Substitutions in a nanobody against a thiol:disulfide interchange protein

The target is a thiol:disulfide interchange protein from Gammaproteobacteria: MSPLNTGAYRLAAGLLLILALALPAHAQQQTMDGDAIWQTLEDSNWVQDGADDADRIIYTFTDPNCPYCDQFREQAAPWIEAGRVQLRHIMVGIIKRSSTPKAATILGSEDPEAKLAENRKAYESGGIEPDEALVKEAEGQVRENNFLMRDLGARATPTTIYWDGNGELAAKQGAPRPREMPAIMGSQKPE

The starting nanobody, numbered sequentially rather than by an antibody scheme: QVQLVESGGGLVQPGGSLRLSCVDSRSTFSVTISNWYRQAPGKERELVAALAVTGRAKYADSVKGRFTISRDNAKNTVYLQMRDLKPEDTAVYYCNLLPIERLSSGPWGQGTQVTVSS

Predicted complex (target, then binder):
Amino acid sequence: MSPLNTGAYRLAAGLLLILALALPAHAQQQTMDGDAIWQTLEDSNWVQDGADDADRIIYTFTDPNCPYCDQFREQAAPWIEAGRVQLRHIMVGIIKRSSTPKAATILGSEDPEAKLAENRKAYESGGIEPDEALVKEAEGQVRENNFLMRDLGARATPTTIYWDGNGELAAKQGAPRPREMPAIMGSQKPE
Amino acid sequence: QVQLVESGGGLVQPGGSLRLSCVDSRSTFSVTISNWYRQAPGKERELVAALAVTGRAKYADSVKGRFTISRDNAKNTVYLQMRDLKPEDTAVYYCNLLPIERLSSGPWGQGTQVTVSS
């Protein structure tokens, strides 16, 4: 309720009051600078992981050769499988020479989510094999993602970017501890 | 404590130039994103320019080609060079310096007034 806007609130001085409108306080605090960065993440080259209609979207910088990226994804699985979180993997290639070719192969695949999962399942045996044609098509996108990671000052994978409980845009560098996961995922771990 | 001090504003004729400065006296954390915002009377605060630690910049459409954001790390200072100023550029200009850990937060300083007289 916006008491200042209805004319019925005379600031009756009691005031000590108020404002409006309408939006939750957290939504109001998400405006300006956080929104510009969030739009940049949305416009980057990412792979969707999770339901189209999940209410919570989280971005993470992911290298195909990153063991802590795999650990993070495993920790996030309950929220993703419950349909609560859509994790958007901004694919980067920074750990090994094969990282960029693998990331490009994933991004360029007909089903990038499935190819990323394939790489994850094959992690102990070296991950997926790069596809030369897909590398040619998509390595430019990986380079753009690498620049974005650097522009944000992220120095390690995973780096996960999310709206915190105060409506501020935050980042976690490295694999989160289990106790940090609810704040990042936006809810308690699903049963 | 507010440690961000904007300066360099003033009264200028249309077509003129000004260079705004933002000095951060804090020395305790790394800045990832440097921003300039402005707020005209009766309007919402809007992002004017953003500068990544790598030197890559982004600008609002209304100022592209006329404004340049830059940073001098030795002086811990962020600049906004404004050229070809127009009456619609009249506003209070604010800077905002963000670390990676907190990408969307205040506090805001007092800003510096830019007035482009028609």
């Amino acid at each position: 309720m916006s008491p200042l806007n209805t004319g019925a609130y005379r600031l009756a001085a009691g005031l000590l009051l108020i404002l409006a409108l309408a939006l939750p306080a957290h939504a109001q605090q998400q405006t300006m600078d956080g929104d510009a960065i969030w739009q940049t993440l949305e416009d980057s080259n990412w792979v969707q992981d999770g339901a189209d209609d999940a209410d919570r979207i989280i971005y993470t910088f992911t290298d195909p050769n990153c063991p802590y990226c795999d650990q993070f994804r495993e920790q996030a699985a309950p929220w993703i499988e419950a349909g609560r979180v859509q994790l958007r993997h901004i694919m980067v290639g920074i750990i090994k020479r094969s990282s960029t070719p693998k990331a490009a192969t994933i991004l360029g695949s007909e089903d990038p989510e499935a190819k990323l999962a394939e790489n994850r399942k094959a992690y102990e045996s070296g991950g997926i094999e790069p596809d030369e044609a897909l590398v040619k098509e998509a390595e430019g996108q990986v380079r753009e993602n690498n620049f974005l990671m650097r522009d944000l000052g992220a120095r390690a994978t995973p780096t996960t970017i999310y709206w915190d409980g105060n409506g501020e845009l935050a980042a976690k560098q490295g694999a989160p501890r289990p106790r940090e996961m609810p704040a990042i995922m936006g809810s308690q771990k699903p049963e | 404590q507010v440690q961000l001090v904007e300066s360099g504003g003033g009264l200028v004729q249309p077509g003129g130039s000004l260079r705004l400065s933002c000095v951060d006296s804090r020395s305790t954390f790394s800045v990832t994103i440097s921003n300039w915002y402005r707020q005209a009377p009766g309007k919402e605060r809007e992002l004017v320019a953003a500068l990544a630690v790598t030197g890559r910049a982004k600008y609002a459409d209304s100022v592209k080609g006329r404004f340049t954001i830059s940073r001098d790390n030795a002086k811990n200072t962020v600049y906004l060079q404004m050229r070809d100023l127009k009456p619609e550029d009249t506003a209070v200009y604010y800077c905002n310096l963000l670390p990676i850990e907190r990408l969307s937060s205040g506090p805001w300083g007092q800003g510096t007034q830019v007035t482009v007289s028609s």

Every structure and binding outcome here is a computed prediction, not a measurement.

The first candidate carries A52W in CDR2 plus L98I and I100L in CDR3, and is predicted to attach more firmly than the starting design. A52 touched only target D151, whereas tryptophan also reaches target M32. I98 makes only marginal contact, as leucine did, and L100 keeps target A171 while trading L152 for Q173. The pose shifts: binder I33 and N35 settle against the target methionine, N35 hydrogen bonding to its backbone, while binder Y37, R45 and S105 each lose a contact. Better burial of M32 may explain the gain, though no single substitution can take the credit. This becomes the parent sequence.

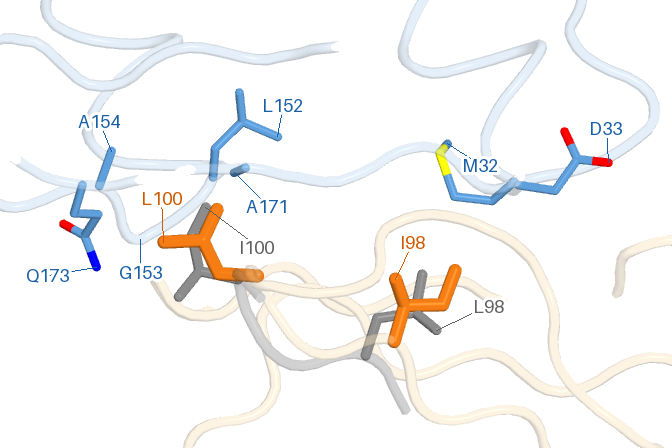
I100L and L98I near target M32, D33, L152, A171 and Q173, with old side chains gray, new ones orange and target residues blue. In every panel, a dashed line is a polar contact in that particular model; the text follows the consensus of the predictions, so the two can differ.

With T32N in CDR1 and L100T, the binder is expected to bind far worse than the parent sequence. Binder T32 lay against target L152 and hydrogen bonded to its backbone, while L100 covered target A171 and Q173. The candidate has no reliable pose. A smaller, polar threonine plausibly suits the largely nonpolar patch at position 100 poorly, but the two effects cannot be separated.

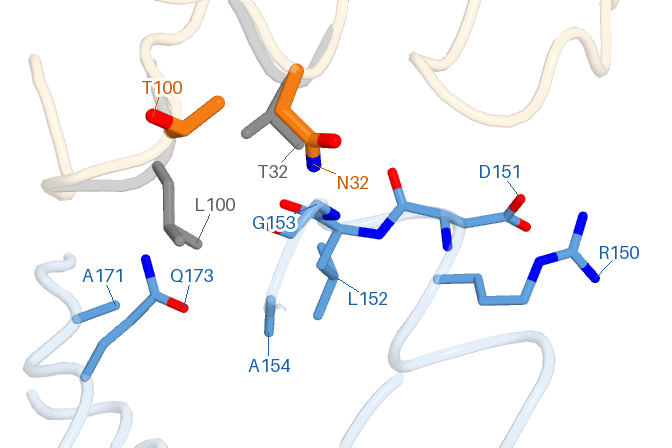
T32N and L100T laid onto the parent's pose, near target L152, A171 and Q173.

For W52N, the model expects binding to fall sharply. The indole ring spanned target M32 and D151, and with asparagine no convincing complex forms. As this is the only substitution, it suggests that the site needs a broad hydrophobic surface that a short amide cannot supply.

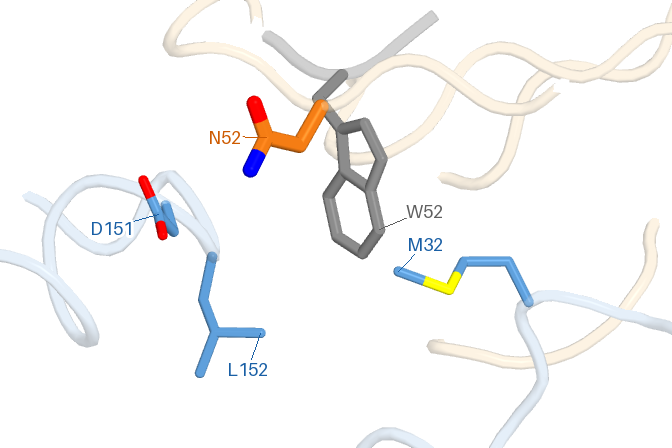
W52N beside target M32, D151 and L152.

The candidate combining W52R, V53Y and L103M is predicted to bind much less strongly than the parent sequence. Besides the tryptophan, it replaces V53, which rested on target D151, and CDR3's L103, which nestled against target I37, I161 and L169 and made backbone hydrogen bonds with G34 and L169. Methionine could in principle keep those bonds, but there is no dependable pose to inspect, and any of the three changes could be responsible.

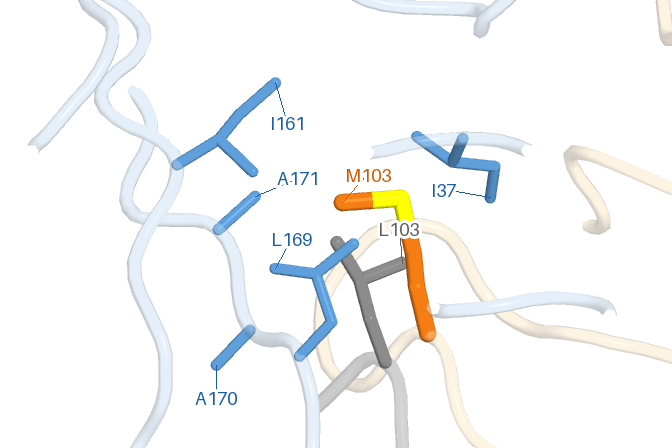
L103M among target I37, I161 and L169.

Carrying N35V in CDR1 and K58Q in CDR2, the binder should attach less firmly, according to the model. N35 hydrogen bonded to the backbone of target M32, and K58 to target Q29. Neither replacement holds a steady contact: valine has no polar group, and glutamine is shorter and uncharged. The pose shifts, and although binder I98 gains target D33, binder I33 and W52 lose M32 and framework L47 loses target T31. The two polar links probably help hold this stretch of target in place.

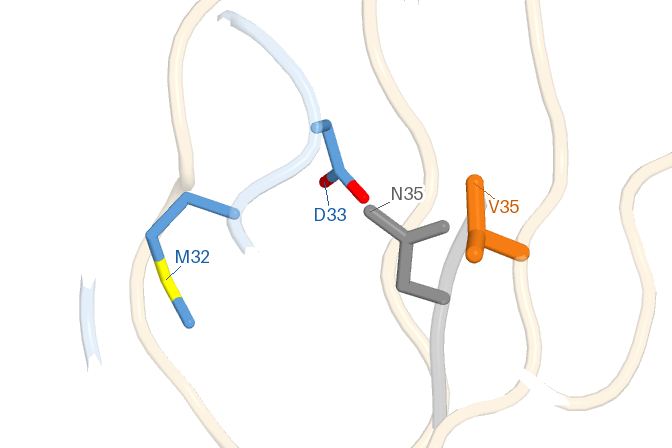
N35V next to target M32 and D33.

With T32A and S104R, predicted binding is far worse than the parent's. Alanine removes the hydroxyl from the residue that bonded to target L152. In CDR3, S104 sat against target E168 and hydrogen bonded to the backbone of L169. Arginine near a glutamate might look attractive, but no trustworthy pose emerges. It may be too bulky so close to the target strand, though T32A confounds that reading.

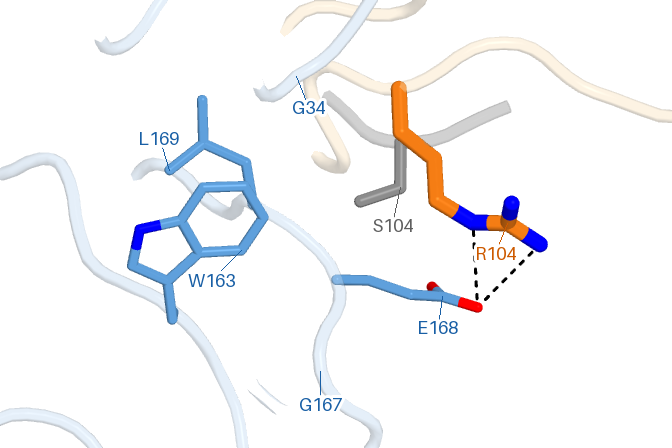
S104R near target G34, E168 and L169.

For S105H, the model expects binding to hold about level. This CDR3 serine only grazed target D33 and G34, and histidine makes fuller contact with D33. The added contact brings no evident benefit, perhaps because it is peripheral, and the parent sequence keeps its serine.

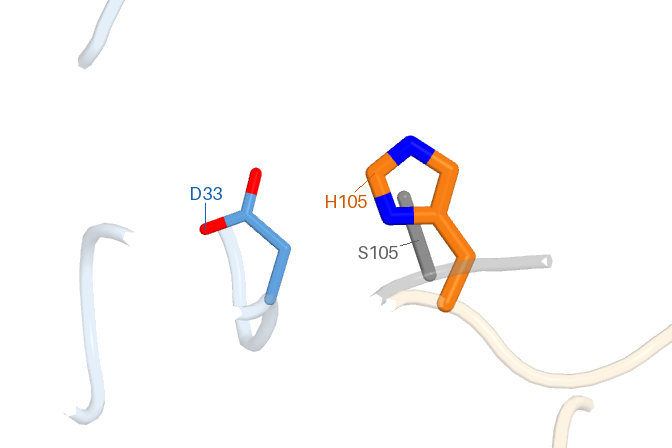
S105H beside target D33.

The CDR2 candidate with A50V, W52Y and T54Y is predicted to bind less strongly than the parent sequence. V50 loses the contact alanine had with target M32, and Y52 keeps D151 but also lets go of M32. Y54 still touches target R150 but lacks threonine's packing and hydrogen bond with D151. In the shifted pose, binder V53 gains a backbone bond to D151 and contact with G153, binder I33 moves from M32 to L152, and binder T32 leaves L152. Uncovering the methionine is a likely cost, although none of the substitutions is isolated.

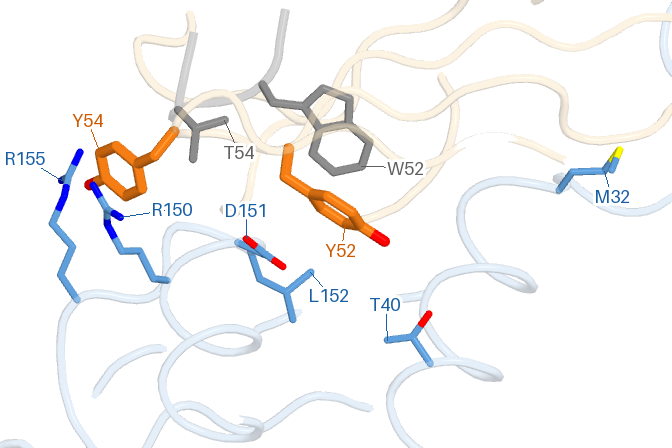
T54Y and W52Y near target M32, R150, D151 and L152.

Carrying N35Q alone, the binder is expected to attach less firmly, and its pose becomes uncertain. Glutamine keeps the amide but places it one methylene farther out. Asparagine both touched target M32 and bonded to its backbone, so side chain length seems to matter here, beyond simply being polar.

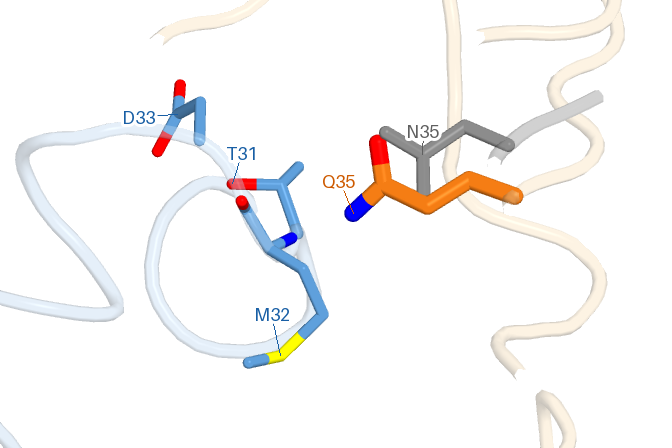
N35Q near target T31, M32 and D33.

With W52R alone, the binder is predicted to bind far worse than the parent sequence. Arginine could conceivably pair with target D151, yet the model finds no credible pose. A flexible, charged chain is presumably a poor cover for target M32. This substitution is thus enough to produce a loss like that of the earlier triple, leaving V53Y and L103M unjudged.

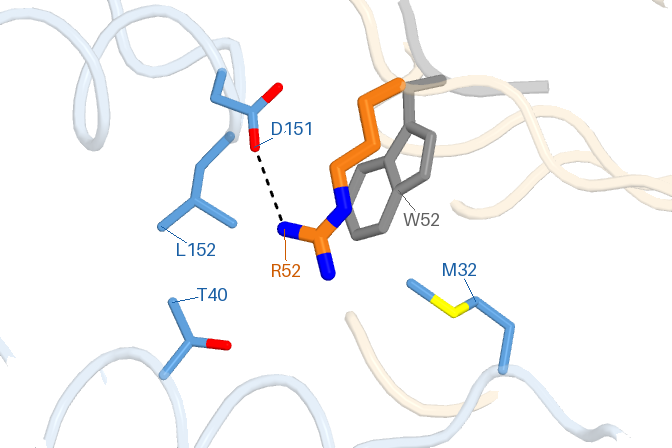
W52R near target M32, D151 and L152.

For N35G with T54F, the model expects a steep fall in binding. Glycine removes the side chain that engaged target M32, and phenylalanine lacks the hydroxyl with which T54 bonded to target D151. No pose is well supported. Both changes give up a hydrogen bond, and either may contribute.

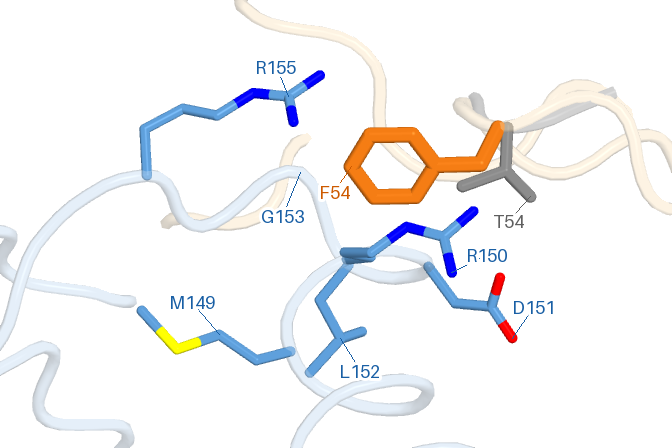
T54F laid onto the parent's pose, near target R150, D151 and L152.

The S104I candidate is predicted to bind less strongly than the parent sequence, again without a settled pose. Isoleucine has no hydroxyl to offer the backbone of target L169, and it brings a branched, greasy group up to E168. Together with the arginine result, this suggests that a small polar residue fits position 104 best.

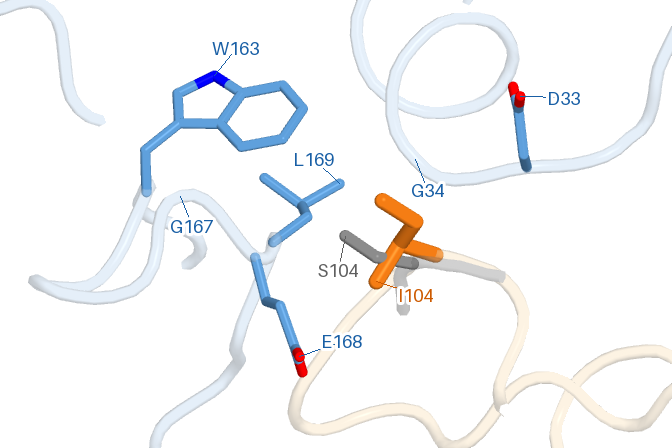
S104I laid onto the parent's pose, near target G34, E168 and L169.

Carrying N35G and E101Y, the binder is expected to attach much less firmly. CDR3's E101 only brushed target L169, A170 and A171, so its contacts explain little, and the candidate yields no reliable complex. Both candidates containing N35G lose heavily, which casts suspicion on the missing contact with target M32, although glycine is never tested alone.

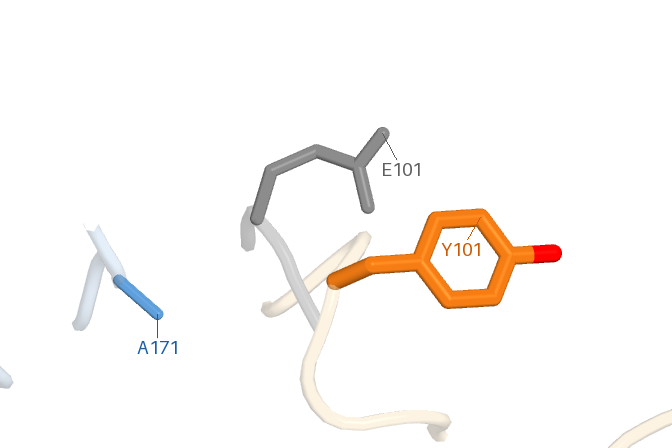
E101Y beside target A171.

With I33Y and V53A, the binder is modelled as binding worse than the parent sequence. CDR1's I33 lay against target M32 and I37, and V53 against target D151. Tyrosine may crowd the first spot while alanine underfills the second, but without a clear pose both ideas remain inferences.

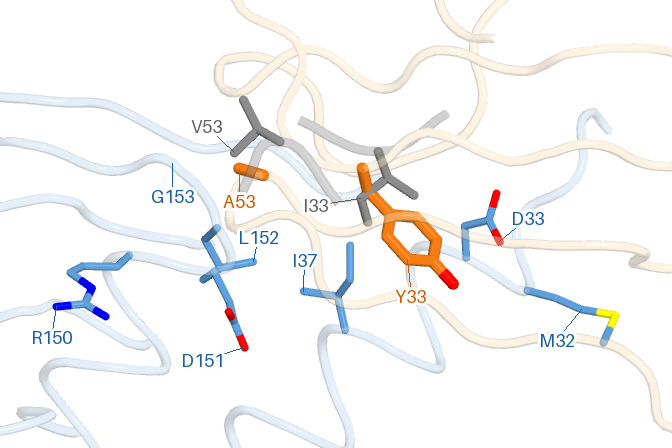
V53A and I33Y near target M32, I37, D151 and L152.

For T32Y with L100I, the model expects binding to rise substantially. Y32 has no steady target contact, giving up threonine's hold on L152. Isoleucine, restored at position 100, keeps target A171 and Q173 and adds L152, G153 and A154. Binder V53 gains a backbone hydrogen bond to target D151 and contacts with L152 and G153, while binder I33 loses target I37 and L103 loses its bond to G34. Closer packing along the target's 151–154 segment is the likely explanation, though tyrosine could help indirectly. Threonine's contacts are evidently dispensable in this setting, which points more suspicion at L100T and S104R in the earlier pairs. This is the new parent sequence.

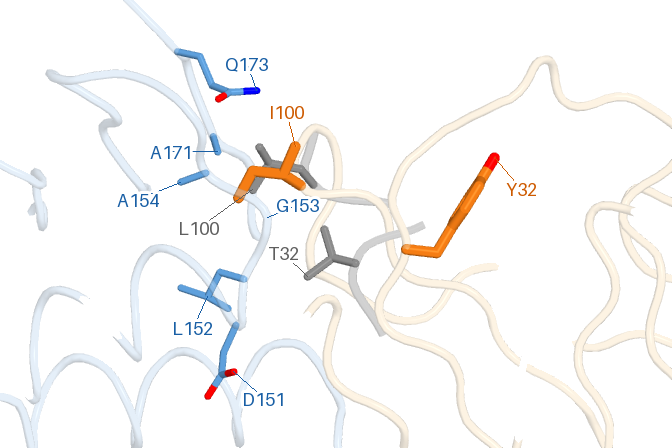
L100I and T32Y near target L152, G153, A154, A171 and Q173.

The I98L candidate is predicted to bind more strongly than this new parent. Isoleucine only skimmed target M32 and I37, whereas leucine sits properly against M32. The two are isomers, so the gain probably comes from shape, with leucine branching farther from the backbone. The substitution is kept.

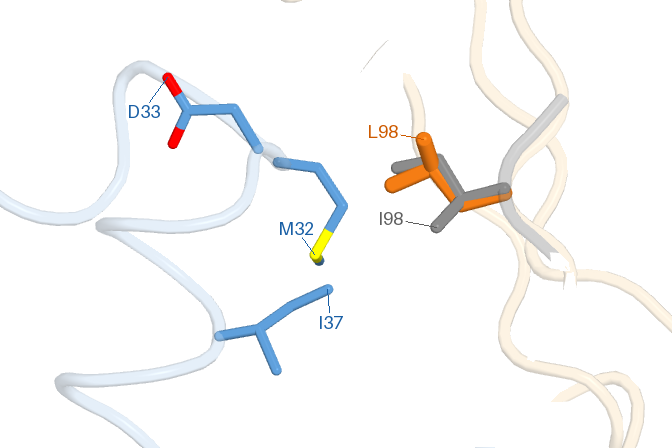
I98L near target M32, D33 and I37.

That candidate is the best overall, with a confidently modelled interface and much better predicted binding than the start. Since positions 98 and 100 have returned to their original residues, it differs only by T32Y and A52W.

Its sequence is: QVQLVESGGGLVQPGGSLRLSCVDSRSTFSVYISNWYRQAPGKERELVAALWVTGRAKYADSVKGRFTISRDNAKNTVYLQMRDLKPEDTAVYYCNLLPIERLSSGPWGQGTQVTVSS

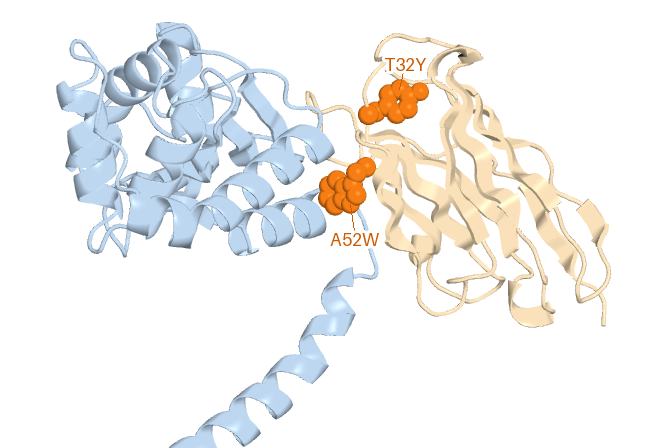
The final complex, with the target pale blue, the binder pale orange and the side chains that differ from the start as orange spheres.

The predictions favor, first, a binder that encloses target M32. Binder W52 provides a large aromatic surface, joined by leucines at 47 and 98, a small A50 and a short, polar N35. In the final model, binder Y37 supplies the hydrogen bond to the methionine's backbone, and K58 bonds to nearby target Q29.

They also favor close cover of target residues 150–154. Binder V53 and I100 give compact, branched hydrophobic packing, while target D151 receives a backbone bond from V53, a hydrogen bond from T54 and a salt bridge from R56. Along the target's strand, binder R102 pairs with E168, hydrophobic L103 contacts I37 and L169, and both L103 and the small, polar S104 bond to the L169 backbone. Several of these roles rest on modelled contacts rather than single substitutions.

The clearest things to avoid, on these predictions, are asparagine or arginine at binder position 52, a longer amide at 35 and isoleucine at 104. Large aromatics at 54, threonine at 100, arginine at 104, and glycine or valine at 35 also look unfavorable, though they appear only in combinations. Position 105 tolerates histidine without benefit, and position 32 need not touch the target at all.